# Nanobody substitutions against bacterial dihydrofolate reductase

The target is bacterial dihydrofolate reductase: MAQIILIAAMAENRVIGRDNKLIWHIPSDLRHFKQLTLGQIVVMGRRTFESIGRPLPKRTNVVITRSPHFQPEGVHVFHSLFEALEAFRKSDRIYIAGGADIYRQALPIADLMELTIVHRMYAGDAYFPEWNPSEWETVQTTHTTDTDGTQLVSLSFVTLRRVKKDEKYSYRG

The starting nanobody, numbered sequentially: QLQLVESGGGLVQAGGSMRLSCAASRNSGNYVMGWHRQAPGKQRELVAKIGPAFELYADSVKGRFTISRDNTKNTVYLQMNSLKVEDTAVYYCAAYVGRTEDRYWGQGTQVTVSS

The two are predicted to dock like this:
């Protein structure tokens, strides 16, 4: 079964966008996203794909939409997240790149989260879903500073892994 | 509506250790929580923050202070090791809600580091 990985950049208040767009432009986050996803399967909702504007180069682009007329060149289109995951179930990894509705659907079945935390609070209308911190453990954190335009911002790149349940711990009776 | 109550402050010798606690009056596990401090004649400054996926420290306390939380008790801790005289301040617990960085504050607890 493919490892399902949420990849997201969010503010400290979990904002991921406003008006169907990211609200920042941070070069190191863009490089981090590219480094993790090159050669990989990337699944996103239609609105997220349209905000990017073109298929991500050197990646398998997968778009979830109910629209029967959405068939851009170089993109795999599915009606539901489930259908996309089944089509690629033999792959090693599947990255889920948003938006908010797709993150919400994928969170219950995700194995890993690759989060970029932008250390500011932002106003926005799209949010990464709340998760239960006890179900996840931090594997790695890297801190850096970059710019959003002319403003300095602090970032954390955080890898979270779903807590593995040992059969001995889950059943003793 | 949200209330924050700090405890654990007091007098400690330089080089010593102390742990501060901040109890929240309701479920705070999804909030960004933090500690700030205010030394006499100085502005309040961030010491550390904790969120569901991150911990962030002021440069002046990195390696000496550790922020943590116990969501079953709605409590955030600040473990302060290798204390210096310049750490003397009133320490305030904060909860960050909505758009602003600081919405709710505790009353503060005094930490005094003697040489």
């Amino acid at each position: 079964m493919a490892q399902i990985i949420l990849i997201a950049a969010m503010a400290e208040n979990r904002v991921i966008g406003r008006d169907n767009k990211l609200i920042w432009h941070i070069p190191s986050d863009l490089r981090h996203f590219k480094q993790l996803t090159l050669g990989q399967i990337v699944v996103m909702g239609r609105r997220t794909f349209e905000s990017i504007g073109r298929p991500l180069p050197k990646r398998t682009n997968v778009v979830i939409t109910r629209s029967p007329h959405f068939q851009p060149e170089g993109v795999h289109v599915f009606h539901s997240l489930f259908e996309a995951l089944e089509a690629f179930r033999k792959s090693d990894r599947i990255y889920i790149a948003g938006g908010a509705d797709i993150y919400r659907q994928a969170l219950p079945i995700a194995d890993l989260m690759e989060l970029t935390i932008v250390h500011r609070m932002y106003a926005g209308d799209a949010y990464f879903p709340e998760w239960n911190p006890s179900e996840w453990e931090t594997v790695q954190t890297t801190h850096t500073t970059d710019t959003d335009g002319t403003q300095l911002v602090s970032l954390s790149f955080v890898t979270l892994r779903r807590v593995k349940k040992d059969e001995k711990y889950s059943y003793r009776g | 509506q949200l209330q924050l109550v700090e405890s654990g402050g007091g007098l400690v010798q330089a080089g010593g250790s102390m742990r501060l606690s901040c109890a929240a009056s309701r479920n705070s596990g999804n909030y960004v929580m933090g500690w700030h401090r205010q030394a006499p004649g100085k502005q309040r400054e961030l010491v550390a923050k904790i969120g569901p996926a991150f911990e962030l420290y002021a440069d002046s306390v990195k390696g000496r202070f550790t922020i943590s939380r116990d969501n079953t008790k709605n409590t955030v801790y600040l473990q302060m090791n290798s204390l210096k005289v310049e750490d003397t301040a009133v320490y305030y617990c904060a909860a960050y809600v909505g758009r602003t960085e600081d919405r709710y504050w505790g009353q503060g607890t005094q930490v005094t580091v003697s040489s």

All structures and binding outcomes here are predictions from computer-built interfaces, not measurements.

## Step 1: Lys49→Asn/Arg99→Trp

Problem: What follows when the binder gives up positive charges in CDR2 and CDR3?

Solution: A large predicted loss, so the starting design remains the incumbent. Lys49 originally forms a salt bridge with target Glu12, while Arg99 has no steady partner. The variant cannot be placed reliably, and neither substitution can be blamed alone.

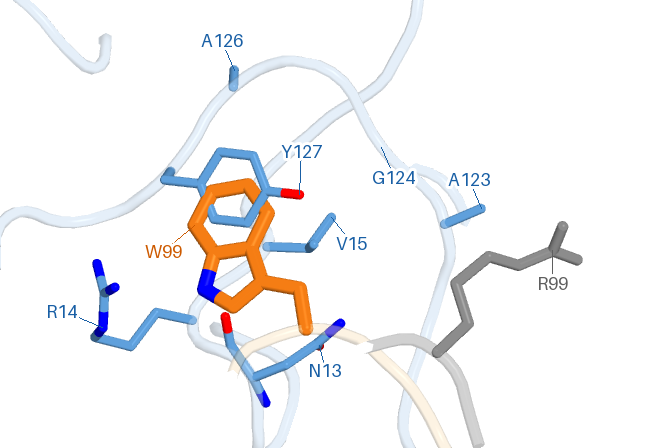
Arg99→Trp overlaid on the earlier pose near target Asn13, Arg14 and Tyr127, with the old side chain gray, the new orange and target residues blue. These views use one predicted model apiece and draw its polar contacts as dashes; the description keeps to bonds found in a majority of the models.

## Step 2: Glu101→Thr/Asp102→Glu

Problem: Does reworking an acidic pair in CDR3 help?

Solution: It comes out ahead in the prediction, and both substitutions are kept. Unlike the glutamate, Thr101 rests against target Met121, whose nonpolar side chain plausibly suits threonine's methyl group. Position 102 stays unengaged, and binder Arg99 now approaches the similarly charged target Arg14.

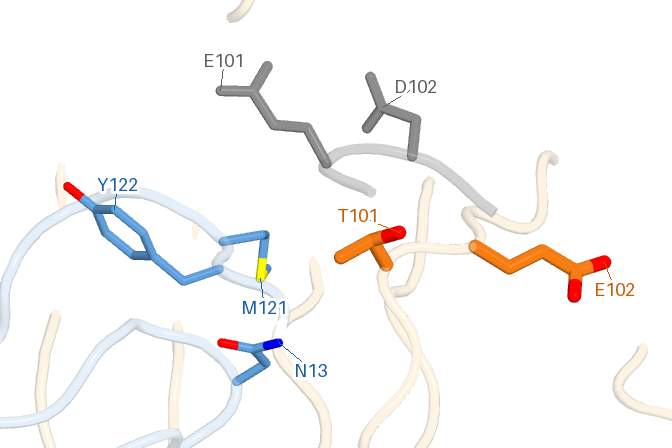
Glu101→Thr/Asp102→Glu near target Asn13, Met121 and Tyr122, with the old binder overlaid on the new pose.

## Step 3: Ala53→Val/Tyr96→Ser/Thr100→Asn

Problem: How does a branched CDR2 residue fare alongside two polar CDR3 replacements?

Solution: Far behind in the prediction. Val53 reaches beyond target Trp131 to Ile117, Val158 and Leu160, Ser96 retains target Met121, and position 100 still grazes target Asn13. However, binder Asn30 and Pro52 lose their packing against target Glu130 and Trp131, which may outweigh the additions.

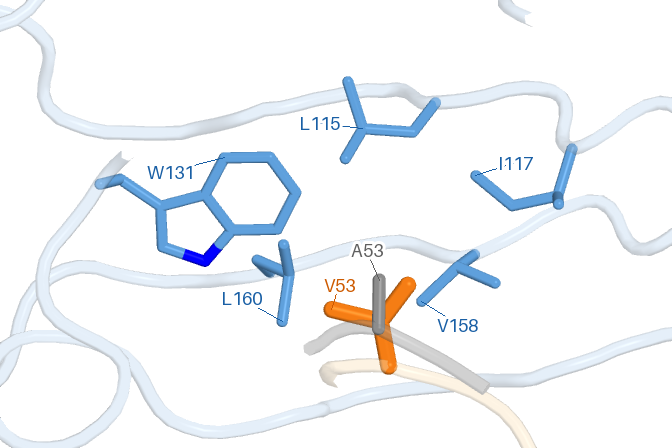
Ala53→Val among target Ile117, Trp131, Val158 and Leu160.

## Step 4: Gly98→Thr/Arg99→Gly

Problem: What if CDR3 gains a threonine and sheds an arginine?

Solution: The result is a predicted loss. Thr98 takes over Arg99's contact with target Tyr127, and Gly99 hydrogen-bonds to target Gly124, backbone to backbone. The charge beside target Arg14 also disappears, so the contacts do not explain the setback.

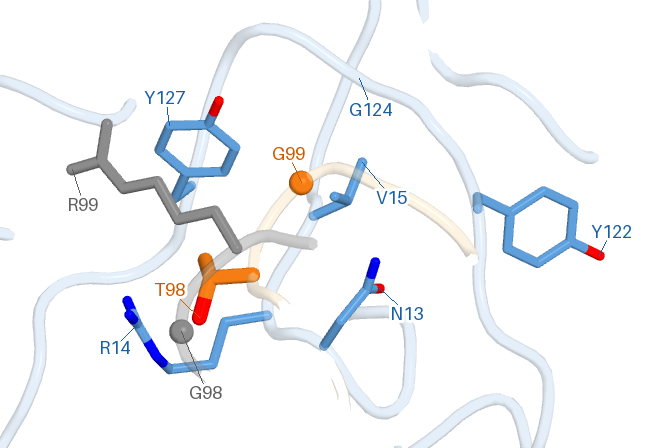
Gly98→Thr/Arg99→Gly near target Arg14, Gly124 and Tyr127.

## Step 5: Asn30→Ile

Problem: Can a hydrocarbon side chain replace this CDR1 amide?

Solution: The variant comes out behind in the prediction. Asn30 lies against target Glu130 and hydrogen-bonds to the backbone of target Trp131. Isoleucine has no polar side-chain group and keeps neither contact, a likely cost even though binder Tyr31 now meets target Arg14.

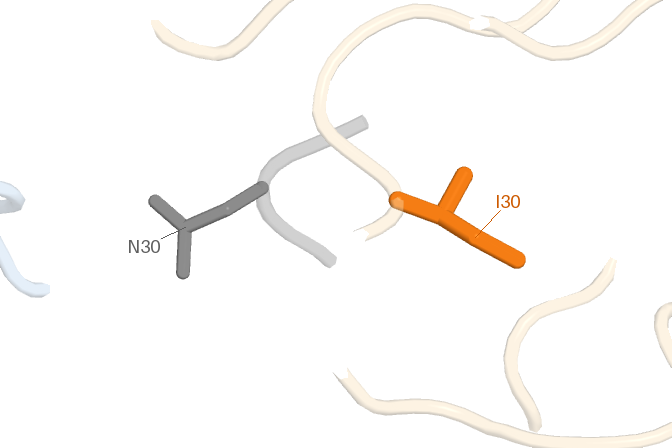
Asn30→Ile, overlaid on the new pose, with no target residue close enough to draw.

## Step 6: Ala53→Met/Tyr96→Phe

Problem: Do more hydrophobic residues in CDR2 and CDR3 pay off?

Solution: They bring a large predicted loss. The incumbent's Ala53 and Tyr96 touch target Trp131 and Met121 respectively, but the variant has no dependable placement. Methionine may crowd its site, though the missing tyrosine hydroxyl could also matter.

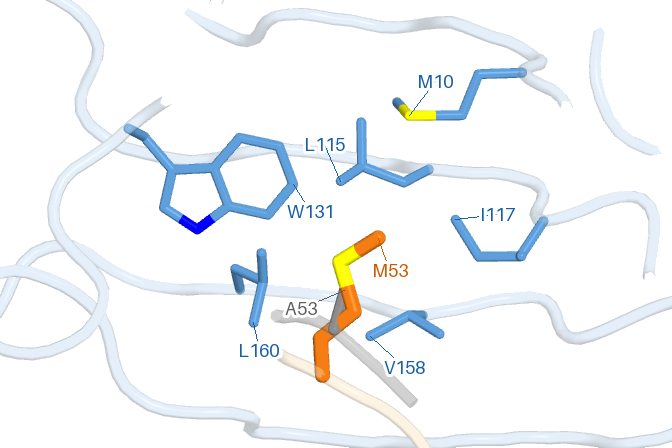
Ala53→Met among target Ile117, Trp131 and Leu160.

## Step 7: Gly29→Met/Val32→His/Ala53→Tyr

Problem: What does added bulk across CDR1 and CDR2 do?

Solution: It falls far behind in the prediction. In the incumbent, Gly29 skims target Pro133, Val32 meets target Glu12 and Met121, and Ala53 meets target Trp131. Crowding is plausible, but the new arrangement is too uncertain to interpret.

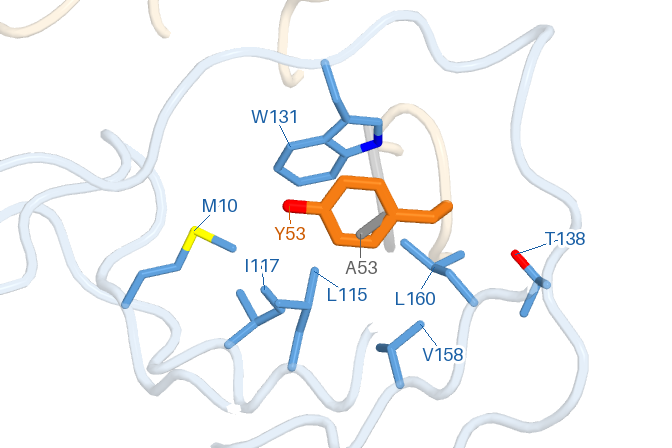
Ala53→Tyr among target Trp131, Thr138 and Leu160.

## Step 8: Tyr31→Asp

Problem: How does a small acid compare with this CDR1 aromatic?

Solution: It gives a predicted gain, and Asp31 joins the incumbent. Neither residue touches the target steadily, so contacts offer no explanation. Longer-range attraction to target Arg14 is one possibility.

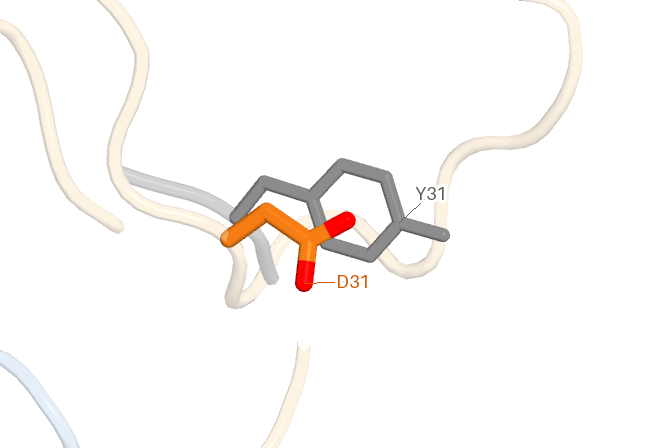
Tyr31→Asp, with no target residue within drawing distance.

## Step 9: Arg99→Met

Problem: Can a long, neutral side chain stand in for this CDR3 arginine?

Solution: The predicted loss is large. Despite neighbouring target Arg14, Arg99 leans on target Tyr127 and hydrogen-bonds through its backbone to target Asn13. Methionine yields no trustworthy complex, suggesting that arginine's fit outweighs any repulsion.

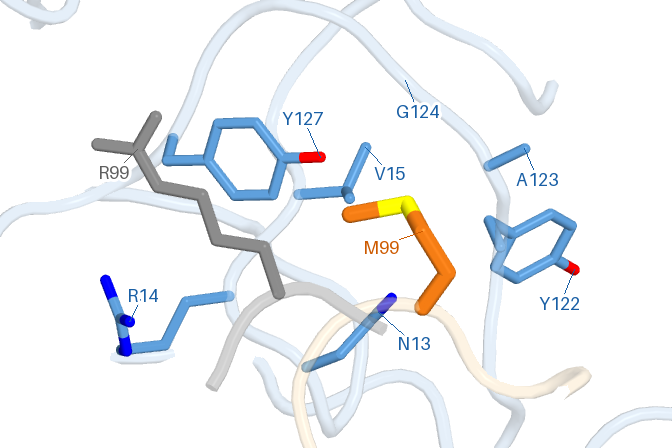
Arg99→Met overlaid on the earlier pose near target Asn13, Arg14 and Tyr127.

## Step 10: Ser28→Gly/Asn30→Tyr/Gly98→His

Problem: What happens when CDR1 and CDR3 each gain a ring, and a serine goes?

Solution: The design comes out far behind in the prediction. His98 hydrogen-bonds to target Arg14, and binder Asp31 forms a salt bridge there too. Yet positions 28 and 30 disengage, and Asp31 nears the negatively charged target Glu130, which together may cost more.

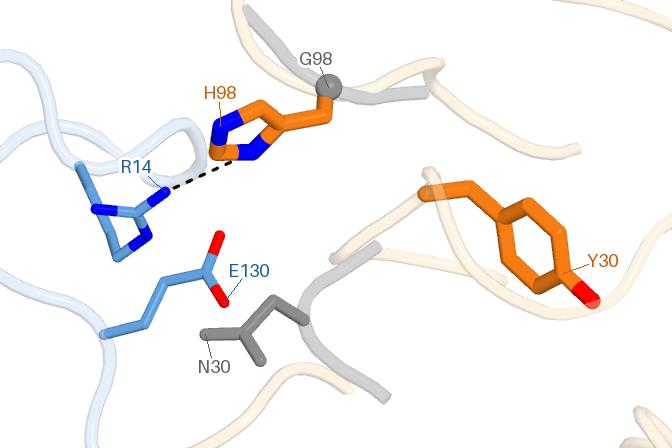
Asn30→Tyr/Gly98→His, overlaid on the new pose, near target Arg14 and Glu130.

## Step 11: Ser28→Ile/Asn30→His

Problem: How do isoleucine and histidine fare at these CDR1 positions?

Solution: They produce a large predicted loss. His30 preserves asparagine's contacts with target Glu130 and Trp131, and position 28 loses only a glancing touch with Glu130. These small differences leave the outcome unexplained.

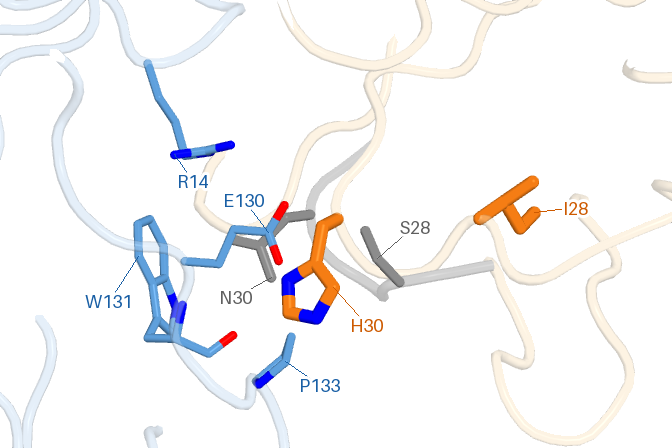
Ser28→Ile/Asn30→His near target Glu130, Trp131 and Pro133.

## Step 12: Arg99→Trp

Problem: What does this CDR3 tryptophan do on its own?

Solution: It lands far behind in the prediction. An aromatic might seem a natural partner for target Tyr127, but no reliable pose emerges to replace arginine's contacts there and at target Asn13. Arginine's combination of reach and polarity may be what matters.

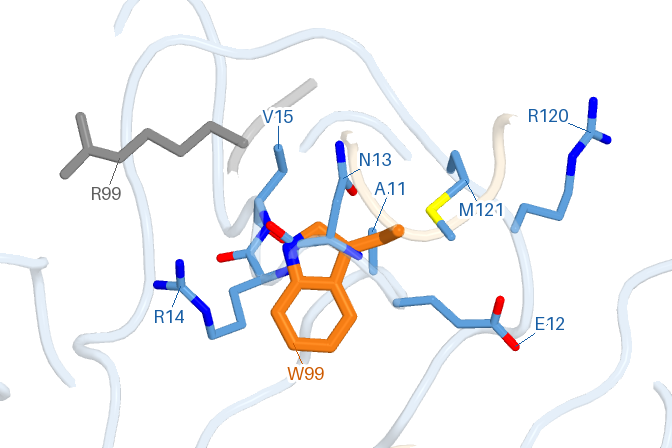
Arg99→Trp overlaid on the earlier pose near target Asn13, Arg14 and Met121.

## Step 13: Ala53→Gly/Phe54→Trp/Tyr96→Leu

Problem: What comes of redistributing bulk in CDR2 while removing a CDR3 ring?

Solution: A predicted gain, and all three substitutions carry forward. Gly53 trades alanine's contact with target Trp131 for a backbone hydrogen bond to target Thr138. Trp54 offers a larger ring to the same target residues, Glu12, Ile117 and His119. Leu96 keeps target Met121 and adds Glu12 and Asn13.

Elsewhere, binder Leu56 reaches target His143 and the Thr100 backbone bonds to target Asn13, while binder Val32 and Thr101 leave Met121. The overall fit probably improves, but no single substitution earns the credit.

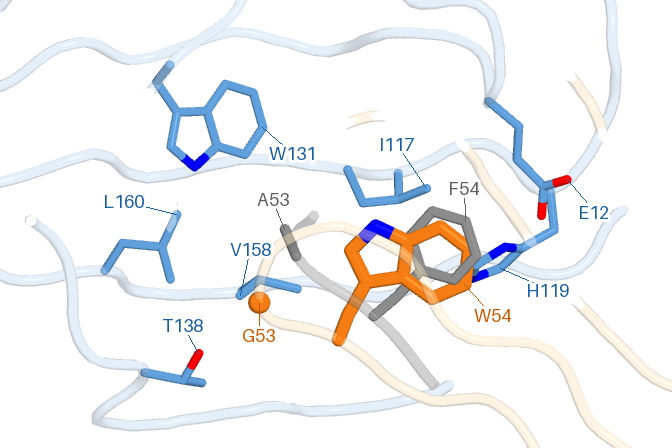
Ala53→Gly/Phe54→Trp near target Glu12, Ile117, His119 and Thr138.

## Step 14: Gly29→Ile/Gly53→Ala/Glu55→Thr

Problem: Does it help to replace glycines in CDR1 and CDR2 and remove an acid?

Solution: This comes out behind in the prediction. Ile29 gains target Asn132 and Pro133, Ala53 keeps the bond to target Thr138 and adds Leu160, and position 55 still brushes target His143. Binder Leu56 loses His143, which may contribute; added contacts evidently guarantee nothing.

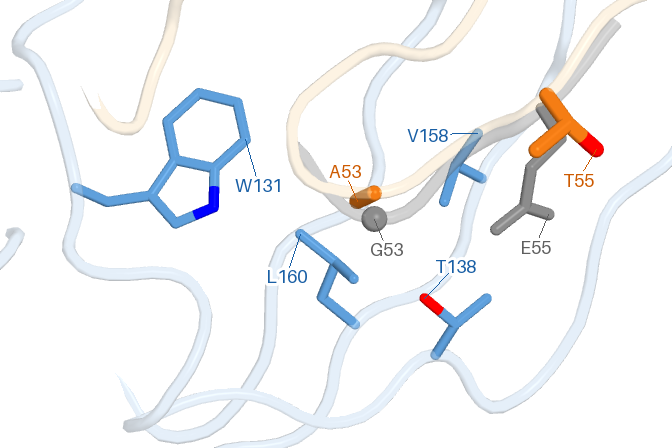
Gly53→Ala/Glu55→Thr with target Trp131, Thr138 and Leu160.

## Step 15: Gly53→Asp/Thr101→Tyr

Problem: How about an acid in CDR2 and an aromatic in CDR3?

Solution: A large predicted loss follows. Gly53 bonds to target Thr138 and Thr101 touches target Ala123, whereas the variant cannot be positioned with confidence. Either a charge beside hydrophobic target residues or tyrosine's bulk could be responsible.

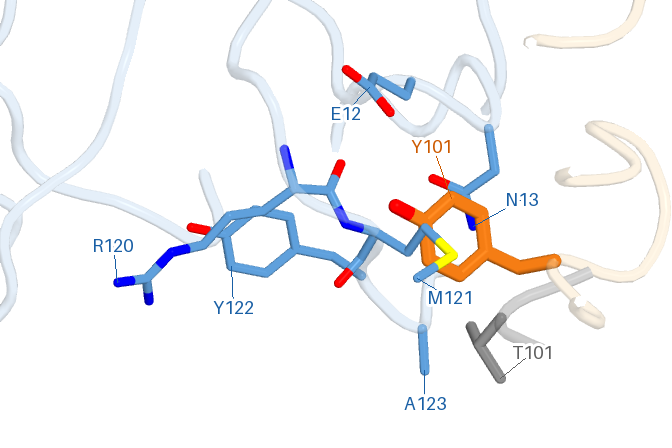
Thr101→Tyr overlaid on the earlier pose near target Met121, Tyr122 and Ala123.

## Step 16: Gly53→Asn/Leu56→Tyr

Problem: What do neutral hydrogen-bonding side chains bring to CDR2?

Solution: The prediction is about level, so the incumbent stays. Asn53 keeps the bond to target Thr138 and adds others to target Trp131 and the backbones of Pro133 and Trp136. Tyr56 retains target His119 and His143 and hydrogen-bonds to Ser154. The cost of stripping water from these polar groups may cancel the benefit.

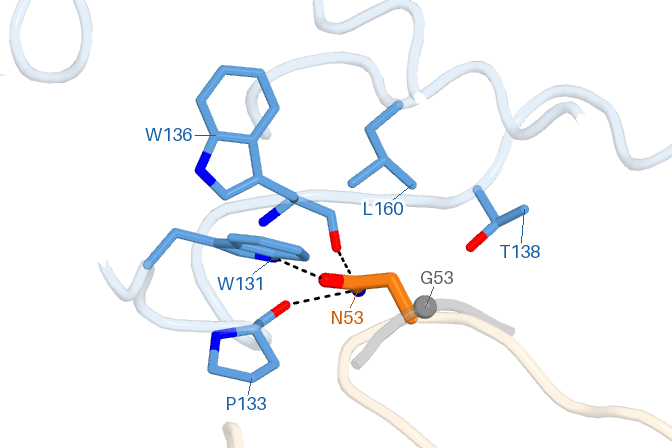
Gly53→Asn among target Trp131, Pro133, Trp136 and Thr138.

## The design and its interface

The overall best combines steps 2, 8 and 13: QLQLVESGGGLVQAGGSMRLSCAASRNSGNDVMGWHRQAPGKQRELVAKIGPGWELYADSVKGRFTISRDNTKNTVYLQMNSLKVEDTAVYYCAALVGRTTERYWGQGTQVTVSS

It comes out far ahead of the start in the prediction, with a confidently modelled interface.

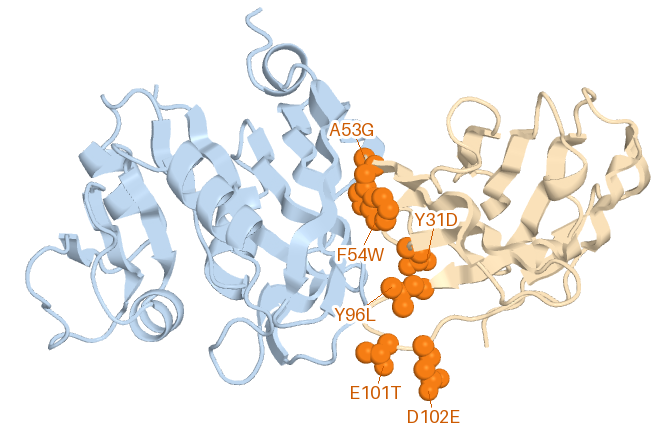
The final complex, with the target pale blue, the binder pale orange and side chains that differ from the start as orange spheres.

The predictions favor arginine at binder position 99, against target Tyr127, and asparagine at 30, bonding to the target Trp131 backbone. Single substitutions support both, as well as aspartate over tyrosine at 31.

With less direct evidence, they favor a positive Lys49 opposite target Glu12, an aromatic Trp54 against target Ile117 and His119, and an aliphatic Leu96 beside target Met121. Binder Val32, Pro52 and Leu56 supply further nonpolar packing, with compact residues at 53 and 101.

The predictions argue against replacing Arg99 merely to relieve like charges, or exchanging Asn30 for a hydrophobic or ring-bearing residue. Position 53 tolerates asparagine in one combination, but larger hydrophobic residues and aspartate look best avoided there, although none is tested alone.